The target is a bacterial RelE/ParE family toxin from a type II toxin-antitoxin system.

Target sequence: MNNVKEYRVITTPTFEREMKKLLKRNPRAAEQTEQLLEFLKTDPYNRSGMRDIKKLTDVKEGEGQWRIRTGNYRVRYDIIGEEVVLHFVGHRR

Starting nanobody (VHH), numbered sequentially along the chain: QVQLQESGGGLVQAGGSLRLSCAASGSIGILVDWTWYRQAPGKQREWVATMFRDGSTEYASSVEGRFTLSRDNAKNTVYLQMNSLKPEDTAVYYCNLDQWGIDYWGQGTQVTVSS

Backbone model:
Amino acid sequence: MNNVKEYRVITTPTFEREMKKLLKRNPRAAEQTEQLLEFLKTDPYNRSGMRDIKKLTDVKEGEGQWRIRTGNYRVRYDIIGEEVVLHFVGHRR
Amino acid sequence: QVQLQESGGGLVQAGGSLRLSCAASGSIGILVDWTWYRQAPGKQREWVATMFRDGSTEYASSVEGRFTLSRDNAKNTVYLQMNSLKPEDTAVYYCNLDQWGIDYWGQGTQVTVSS
């Protein structure tokens, strides 16, 4: 049934803290953010083109070189092997 | 916001089985951990089993091999199948949902196992 390659999504303490704050402040936005995280399990490079993903050229590896966003929120992450490491979630800008 | 309702408890003979349910209402996320705890009279609450957000499960040694977690995502419900029940399994069973460090609790359901 599930033959799609999946990446293991790894959180950081900073990401956990920011998600907790987001969930308290705006449960709908937290739900939308979780949908981004589910997408990252299968397509963190955005080969499908279905999400707003950008690789940031001025960020060091390990500091969240990738960004996925929806509406006013974005998630910064790195792709390491078969893992997606989530560094930050927050309001755009 | 999120409310949990346990069901399925009752009185059962030793060696019997029960299936507990914990249904969440409201808007729950997809990256949540489900945990069952139990508390017997006069004792501290003890961890029974967790279904983690990645779908993996872990069980307390006292119940491993006898209890099984499963979930129905369409119904936002987790189940605890309890087989080969023993009198020492008698307790109020509580469901917990952890969403990004925010815990939600049900009111509990009584399980009584007679000898």

Every structure and binding effect here is a computer prediction, not a measurement.

## Trial 1: Position 98

Mutating the nanobody from D to E at position 98, in CDR3, is predicted to hurt binding. Glutamate keeps the negative charge and extends it by one carbon. Neither this variant nor the starting design can be placed reliably on the toxin, so contacts cannot explain the drop. The starting design remains the baseline, the best design so far and the one each trial builds on.

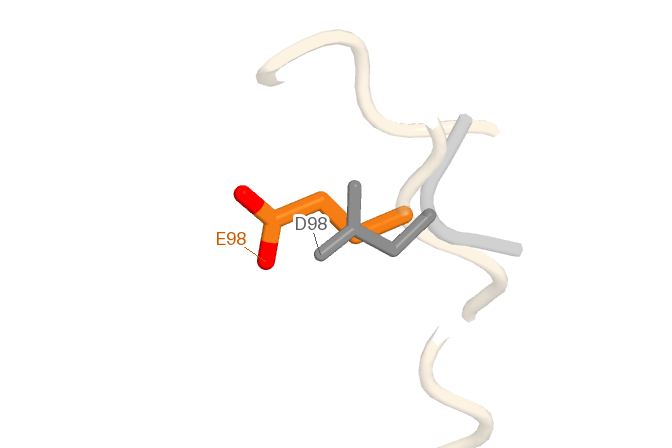
D to E at position 98, with the old side chain in gray and the new one in orange; toxin residues are blue in close-ups, though none is near enough to appear here. Here and below, any dashes link polar atoms that lie close in one sampled model; the text follows the consensus of the predictions, so the two can differ.

## Trial 2: Position 31

In silico, L to K at position 31 should lower affinity for the toxin. The mutation trades a hydrophobic CDR1 side chain for a flexible, positively charged one. With the binding mode uncertain both before and after, there is no telling whether the lost leucine or the added charge matters more. L31 stays.

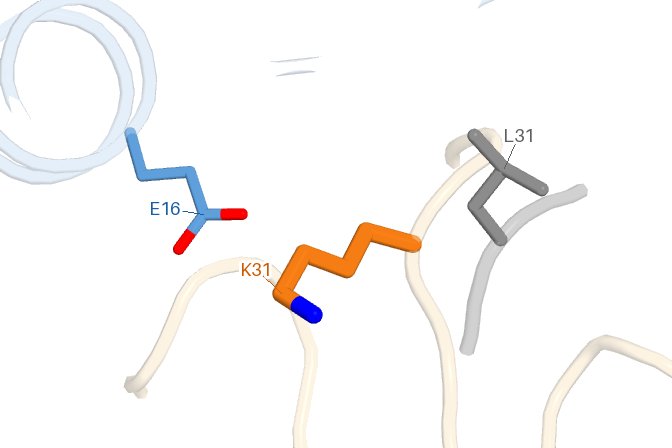
L to K at position 31 with toxin E16, the old binder overlaid on the new pose.

## Trial 3: Position 102

The prediction for I to F at position 102 is a setback. This CDR3 residue stays hydrophobic but becomes larger and flatter. The ring may be harder to accommodate, although the modelled complex is too uncertain to show that. The baseline keeps I102.

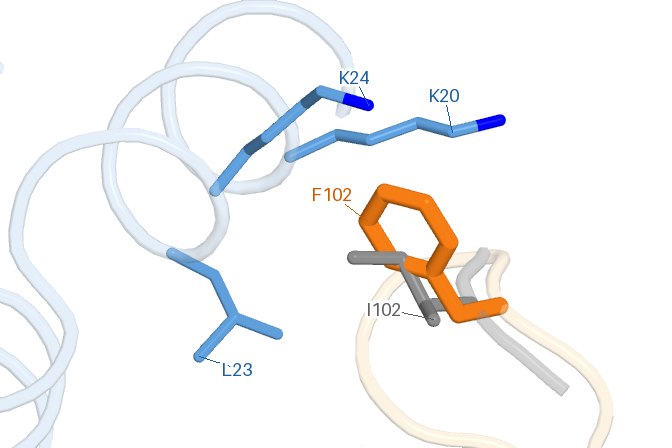
I to F at position 102, shown with toxin K20, L23 and K24.

## Trial 4: Position 31

The change is L to P at position 31, and the modelled hold on the toxin gets looser. Proline restricts the backbone and removes a backbone hydrogen bond donor, which could disturb the shape of CDR1. That is an inference from general chemistry, since neither version has a dependable placement. The mutation is dropped.

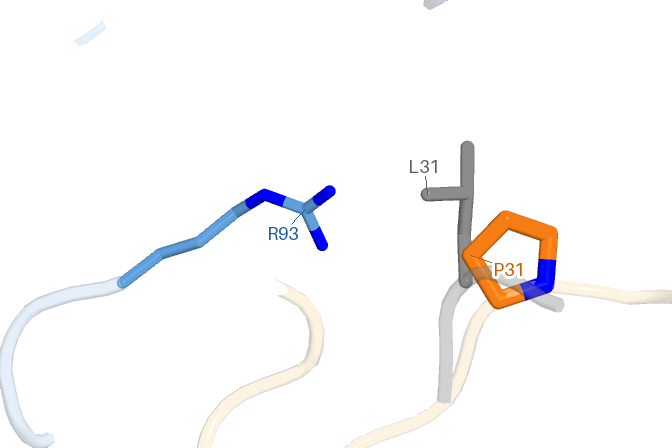
L to P at position 31 with toxin R93, the old binder superimposed on the new pose.

## Trial 5: Position 31

Mutating L to M at position 31 neither helps nor hurts predicted binding. Methionine is hydrophobic and close to leucine in size, which may be why it is tolerated where lysine and proline are not. Where the nanobody sits on the toxin is still unclear, and the baseline does not change.

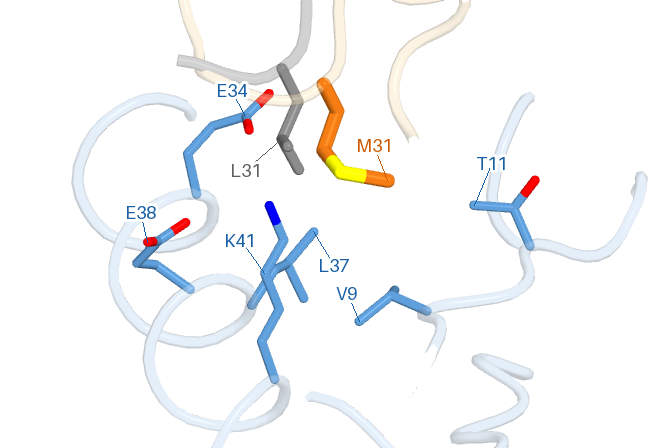
L to M at position 31, shown with toxin V9, T11, E34, L37, E38 and K41.

## Trial 6: Position 101

By computation, G to Y at position 101 should weaken affinity. Glycine allows backbone turns that other residues make poorly, so a bulky tyrosine might constrain CDR3. There are no trustworthy contacts to test that idea against. G101 is retained.

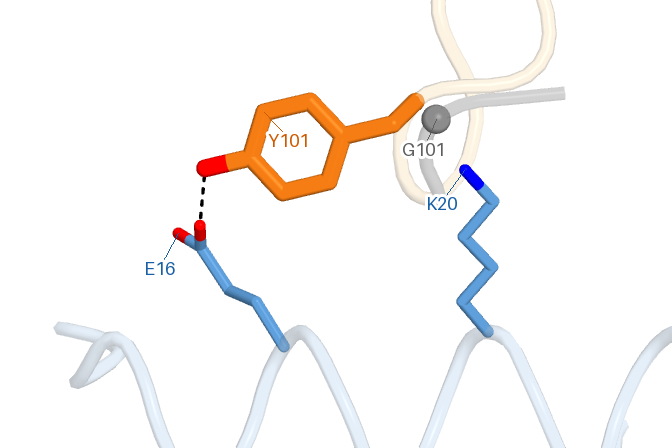
G to Y at position 101, shown with toxin E16 and K20.

## Trial 7: Position 30

The computed verdict on I to F at position 30 is an improvement. For the first time, the nanobody has a well-defined position on the toxin. F30, in CDR1, rests against toxin V9 on a strand and toxin L37, E38 and K41 on a helix.

This patch suits an aromatic ring. Valine and leucine offer hydrophobic surface, and so do the carbon stems of glutamate and lysine, despite their charged tips. Phenylalanine plausibly covers that surface better than isoleucine does and gives the loop an anchor. The F30 design becomes the baseline.

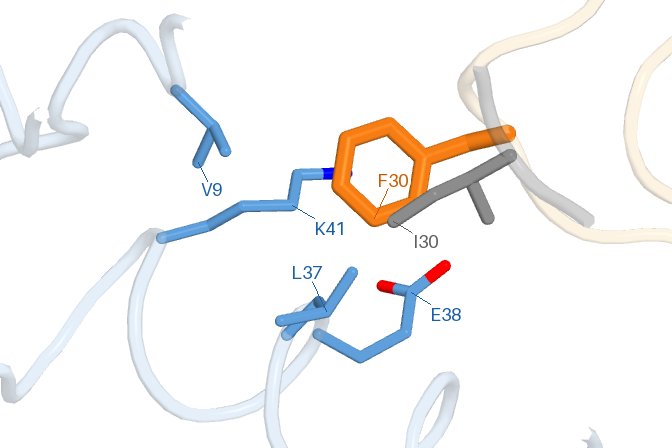
I to F at position 30 with toxin V9, L37, E38 and K41, the old binder overlaid on the new pose.

## Trial 8: Position 31

With L to F at position 31, the predicted hold is neither tighter nor looser. L31 only grazes toxin V9, T11 and L37, whereas F31 lies against toxin E34, L37 and K41.

Its neighbours in CDR1 adjust. F30 gains packing and a backbone hydrogen bond with toxin E34 but gives up toxin V9 and L37, and the nanobody's S27 loses contact with toxin E31. The two rings seem to compete for one patch, so the gains and losses may simply cancel. The baseline keeps L31.

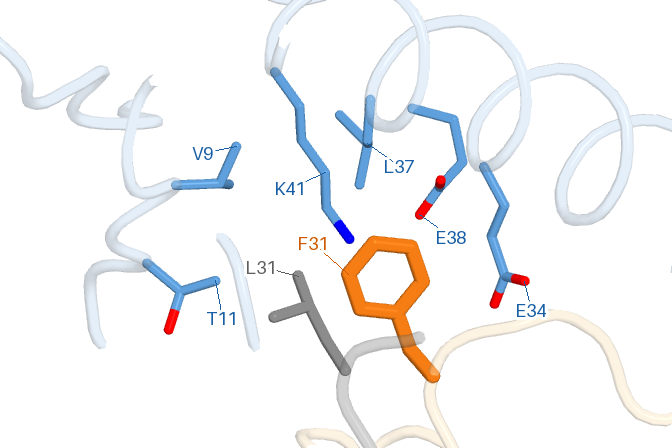
L to F at position 31, shown with toxin V9, T11, E34, L37, E38 and K41.

## Trial 9: Position 102

Swapping I to V at position 102 leaves computed binding about where it was. Both side chains lie against K20, L23 and K24 on a toxin helix. Valine is one carbon smaller but similarly branched and hydrophobic, and apparently covers enough of the same surface. With no clear gain, I102 stays.

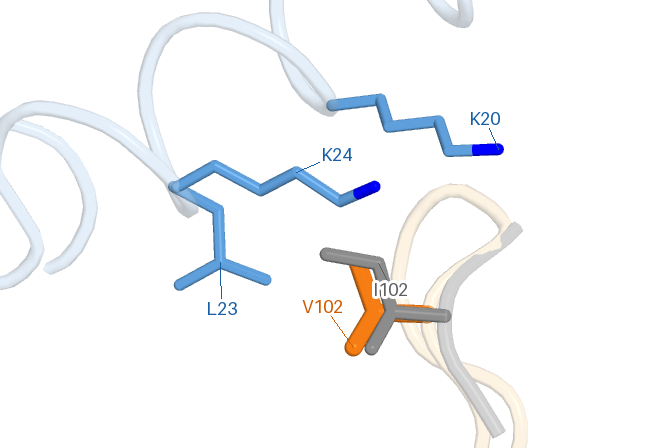
I to V at position 102, shown with toxin K20, L23 and K24.

## Trial 10: Positions 27 and 100

In silico, S to A at position 27 together with W to V at position 100 should lower affinity sharply. In the baseline, S27 in CDR1 touches toxin E31. W100 in CDR3 nestles among toxin T11, F15, E16, M19, K20, E34 and L37, and also forms a hydrogen bond to E34. After the mutations, the nanobody no longer has a reliable placement.

Valine can neither fill the space of an indole ring nor donate its hydrogen bond. That makes the loss of W100 the likelier cause, but this trial cannot separate the two mutations. Both are discarded.

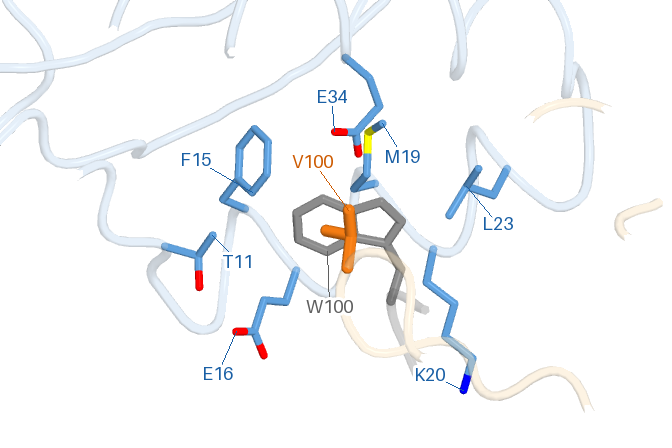
W to V at position 100, shown with toxin T11, F15, E16, M19, K20, L23 and E34.

## Trial 11: Position 53

R to S at position 53 comes out as a predicted setback. R53, in CDR2, forms a salt bridge with toxin E16, and with serine in its place the whole binding mode becomes uncertain. Serine is short and neutral, which suggests that a long, positive side chain is useful near this acidic residue. The baseline keeps R53.

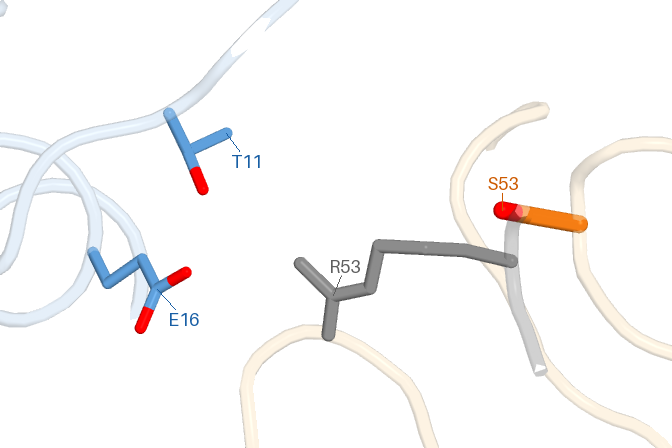
R to S at position 53, shown with toxin T11 and E16.

## Trial 12: Position 99

The change is Q to R at position 99, and the modelled hold becomes much tighter. Q99, in CDR3, leans on toxin L23. R99 preserves that contact and adds a salt bridge to toxin E34. Next door, the nanobody's W100 picks up toxin L23 and stops packing against E34, while keeping its hydrogen bond to that residue.

Arginine appears to do two jobs here: its carbon stem meets the leucine while its charged tip reaches the glutamate. The added charge pair is the most likely source of the large gain. R99 joins F30 in the baseline.

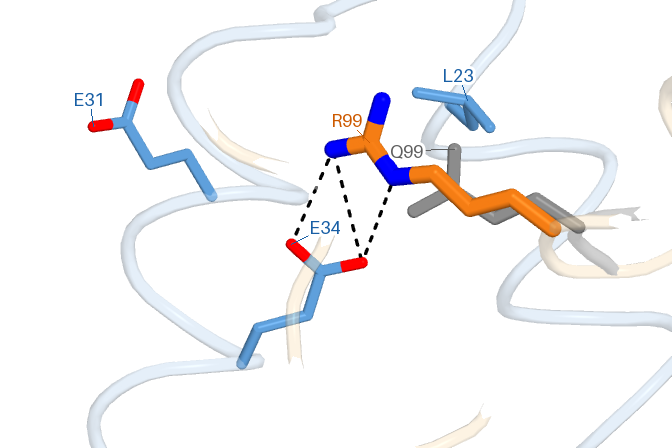
Q to R at position 99, shown with toxin L23, E31 and E34.

## Trial 13: Positions 53 and 58

Combining R to K at position 53 with E to K at position 58 helps predicted binding. The contacts of these CDR2 residues do not explain why. The salt bridge from R53 to toxin E16 disappears, and K53 only brushes toxin T11 and E16. Position 58 makes no consistent contact with the toxin in either form, and the nanobody's W100 loses its contact with toxin L23.

Lysine, unlike serine, keeps a positive charge at position 53, and the mutation at 58 makes the nanobody more positive overall. Longer-range attraction to the site's glutamates is therefore one possibility, but neither mutation can be credited alone. Both enter the baseline.

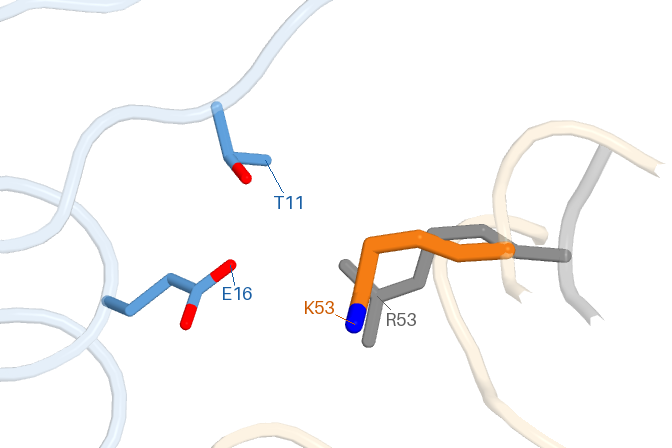
R to K at position 53, shown with toxin T11 and E16.

## Trial 14: Positions 30 and 100

By computation, F to Q at position 30 plus W to L at position 100 should greatly reduce affinity. In the baseline, F30 covers toxin V9, L37, E38 and K41, while W100 fills the area around toxin F15 and M19 and hydrogen bonds to E34. The double mutant cannot be positioned with any certainty.

Glutamine puts a polar amide where a hydrophobic ring was, and leucine lacks both the breadth of tryptophan and its hydrogen bond donor. Either could be damaging, and their shares of the loss are unknown. The baseline keeps both aromatic residues.

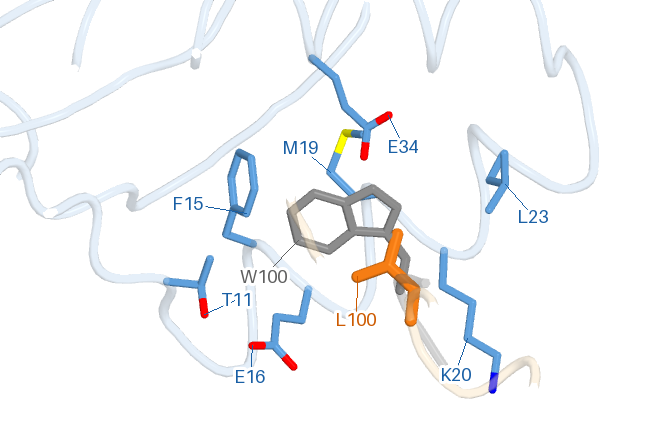
W to L at position 100, shown with toxin T11, F15, E16, M19, K20, L23 and E34.

## Trial 15: Position 29

For G to N at position 29, the computed result is a setback. G29, in CDR1, hardly reaches toxin E34. N29 settles against it, and the nanobody's L31 gains a contact with toxin L37.

The added contacts do not account for a worse result. Glycine may permit a loop shape that asparagine strains, or the new side chain may crowd a glutamate that already partners the nanobody's R99 and W100. G29 stays.

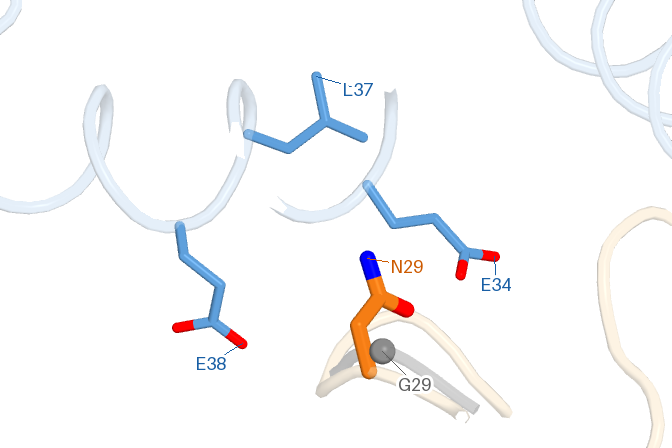
G to N at position 29, shown with toxin E34, L37 and E38.

## Trial 16: Positions 28 and 99

With I to N at position 28 and R to F at position 99, the predicted hold is far looser. In the baseline, I28 in CDR1 makes only glancing contact with toxin E34, while R99 forms a salt bridge to it and rests on toxin L23. The mutated nanobody loses its well-defined placement.

Phenylalanine could in principle pack against a leucine, but it cannot replace the charge pair. A polar residue at position 28 might also unsettle CDR1, so the loss cannot be assigned to position 99 alone. Neither mutation is kept.

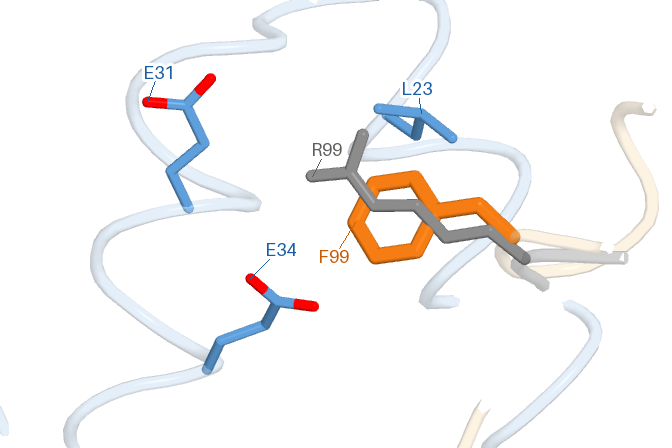
R to F at position 99, shown with toxin L23, E31 and E34.

## Trial 17: Positions 29 and 99

Pairing G to N at position 29 with R to E at position 99 badly hurts predicted binding. Where G29 scarcely meets toxin E34, N29 packs against it and forms a hydrogen bond, and the nanobody's S27 gains a hydrogen bond to toxin E31. Position 99, however, loses its salt bridge and its contact with toxin L23, and now holds a negative charge close to toxin E34.

N29 alone causes a smaller setback against the same baseline, so the charge reversal probably accounts for the extra damage. The new hydrogen bonds do not appear to make up for turning attraction into repulsion. The baseline is unchanged.

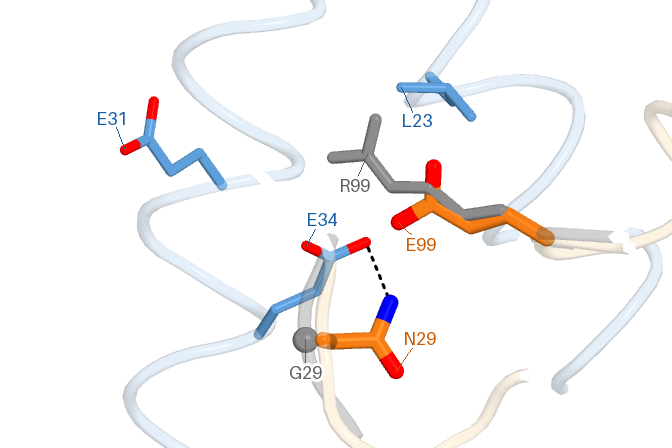
R to E at position 99 and G to N at position 29, shown with toxin L23, E31 and E34.

## The resulting design

The best design overall is the one from trial 13. It carries I to F at position 30, R to K at position 53, E to K at position 58 and Q to R at position 99. It is predicted to bind far better than the starting nanobody, and its interface is modelled with confidence.

Final sequence: QVQLQESGGGLVQAGGSLRLSCAASGSIGFLVDWTWYRQAPGKQREWVATMFKDGSTKYASSVEGRFTLSRDNAKNTVYLQMNSLKPEDTAVYYCNLDRWGIDYWGQGTQVTVSS

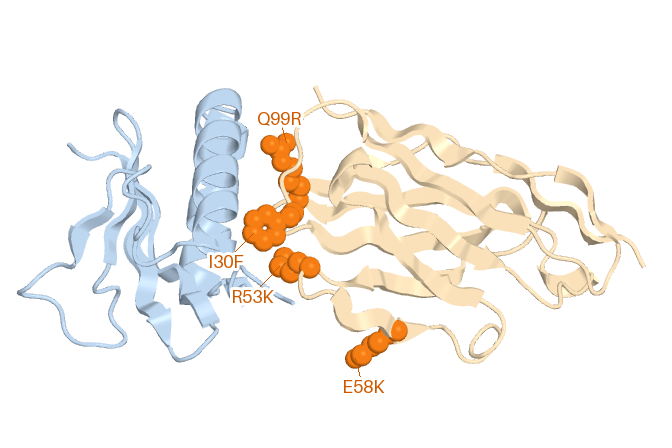
The whole final complex, with the toxin in pale blue, the nanobody in pale orange and the side chains that differ from the start as orange spheres.

## What this toxin wants from a binder

The predictions favor a nanobody built around two aromatic residues and a well-placed positive charge. Phenylalanine at position 30 covers toxin V9, L37, E38 and K41. Tryptophan at position 100 spans the surface around toxin F15 and M19 and hydrogen bonds to E34, though it is only ever replaced alongside another mutation. Arginine at position 99 lies against toxin L23 and pairs with that same glutamate.

Around this core, the nanobody's S27 touches toxin E31 and its L31 touches toxin T11. Position 31 tolerates methionine or phenylalanine without gaining from them, and position 102 does about equally well with isoleucine or valine. In CDR2, the predictions favor keeping position 53 positive, with lysines at both 53 and 58 the best combination tried.

The main things the predictions argue against are a negative charge at position 99, mutation pairs that remove R99 or the aromatic anchors, and serine at position 53. They also favor glycine over asparagine at position 29, even though asparagine makes more contact. On less certain evidence, from designs with no settled placement, they disfavor lysine or proline at 31, glutamate at 98, tyrosine at 101 and phenylalanine at 102.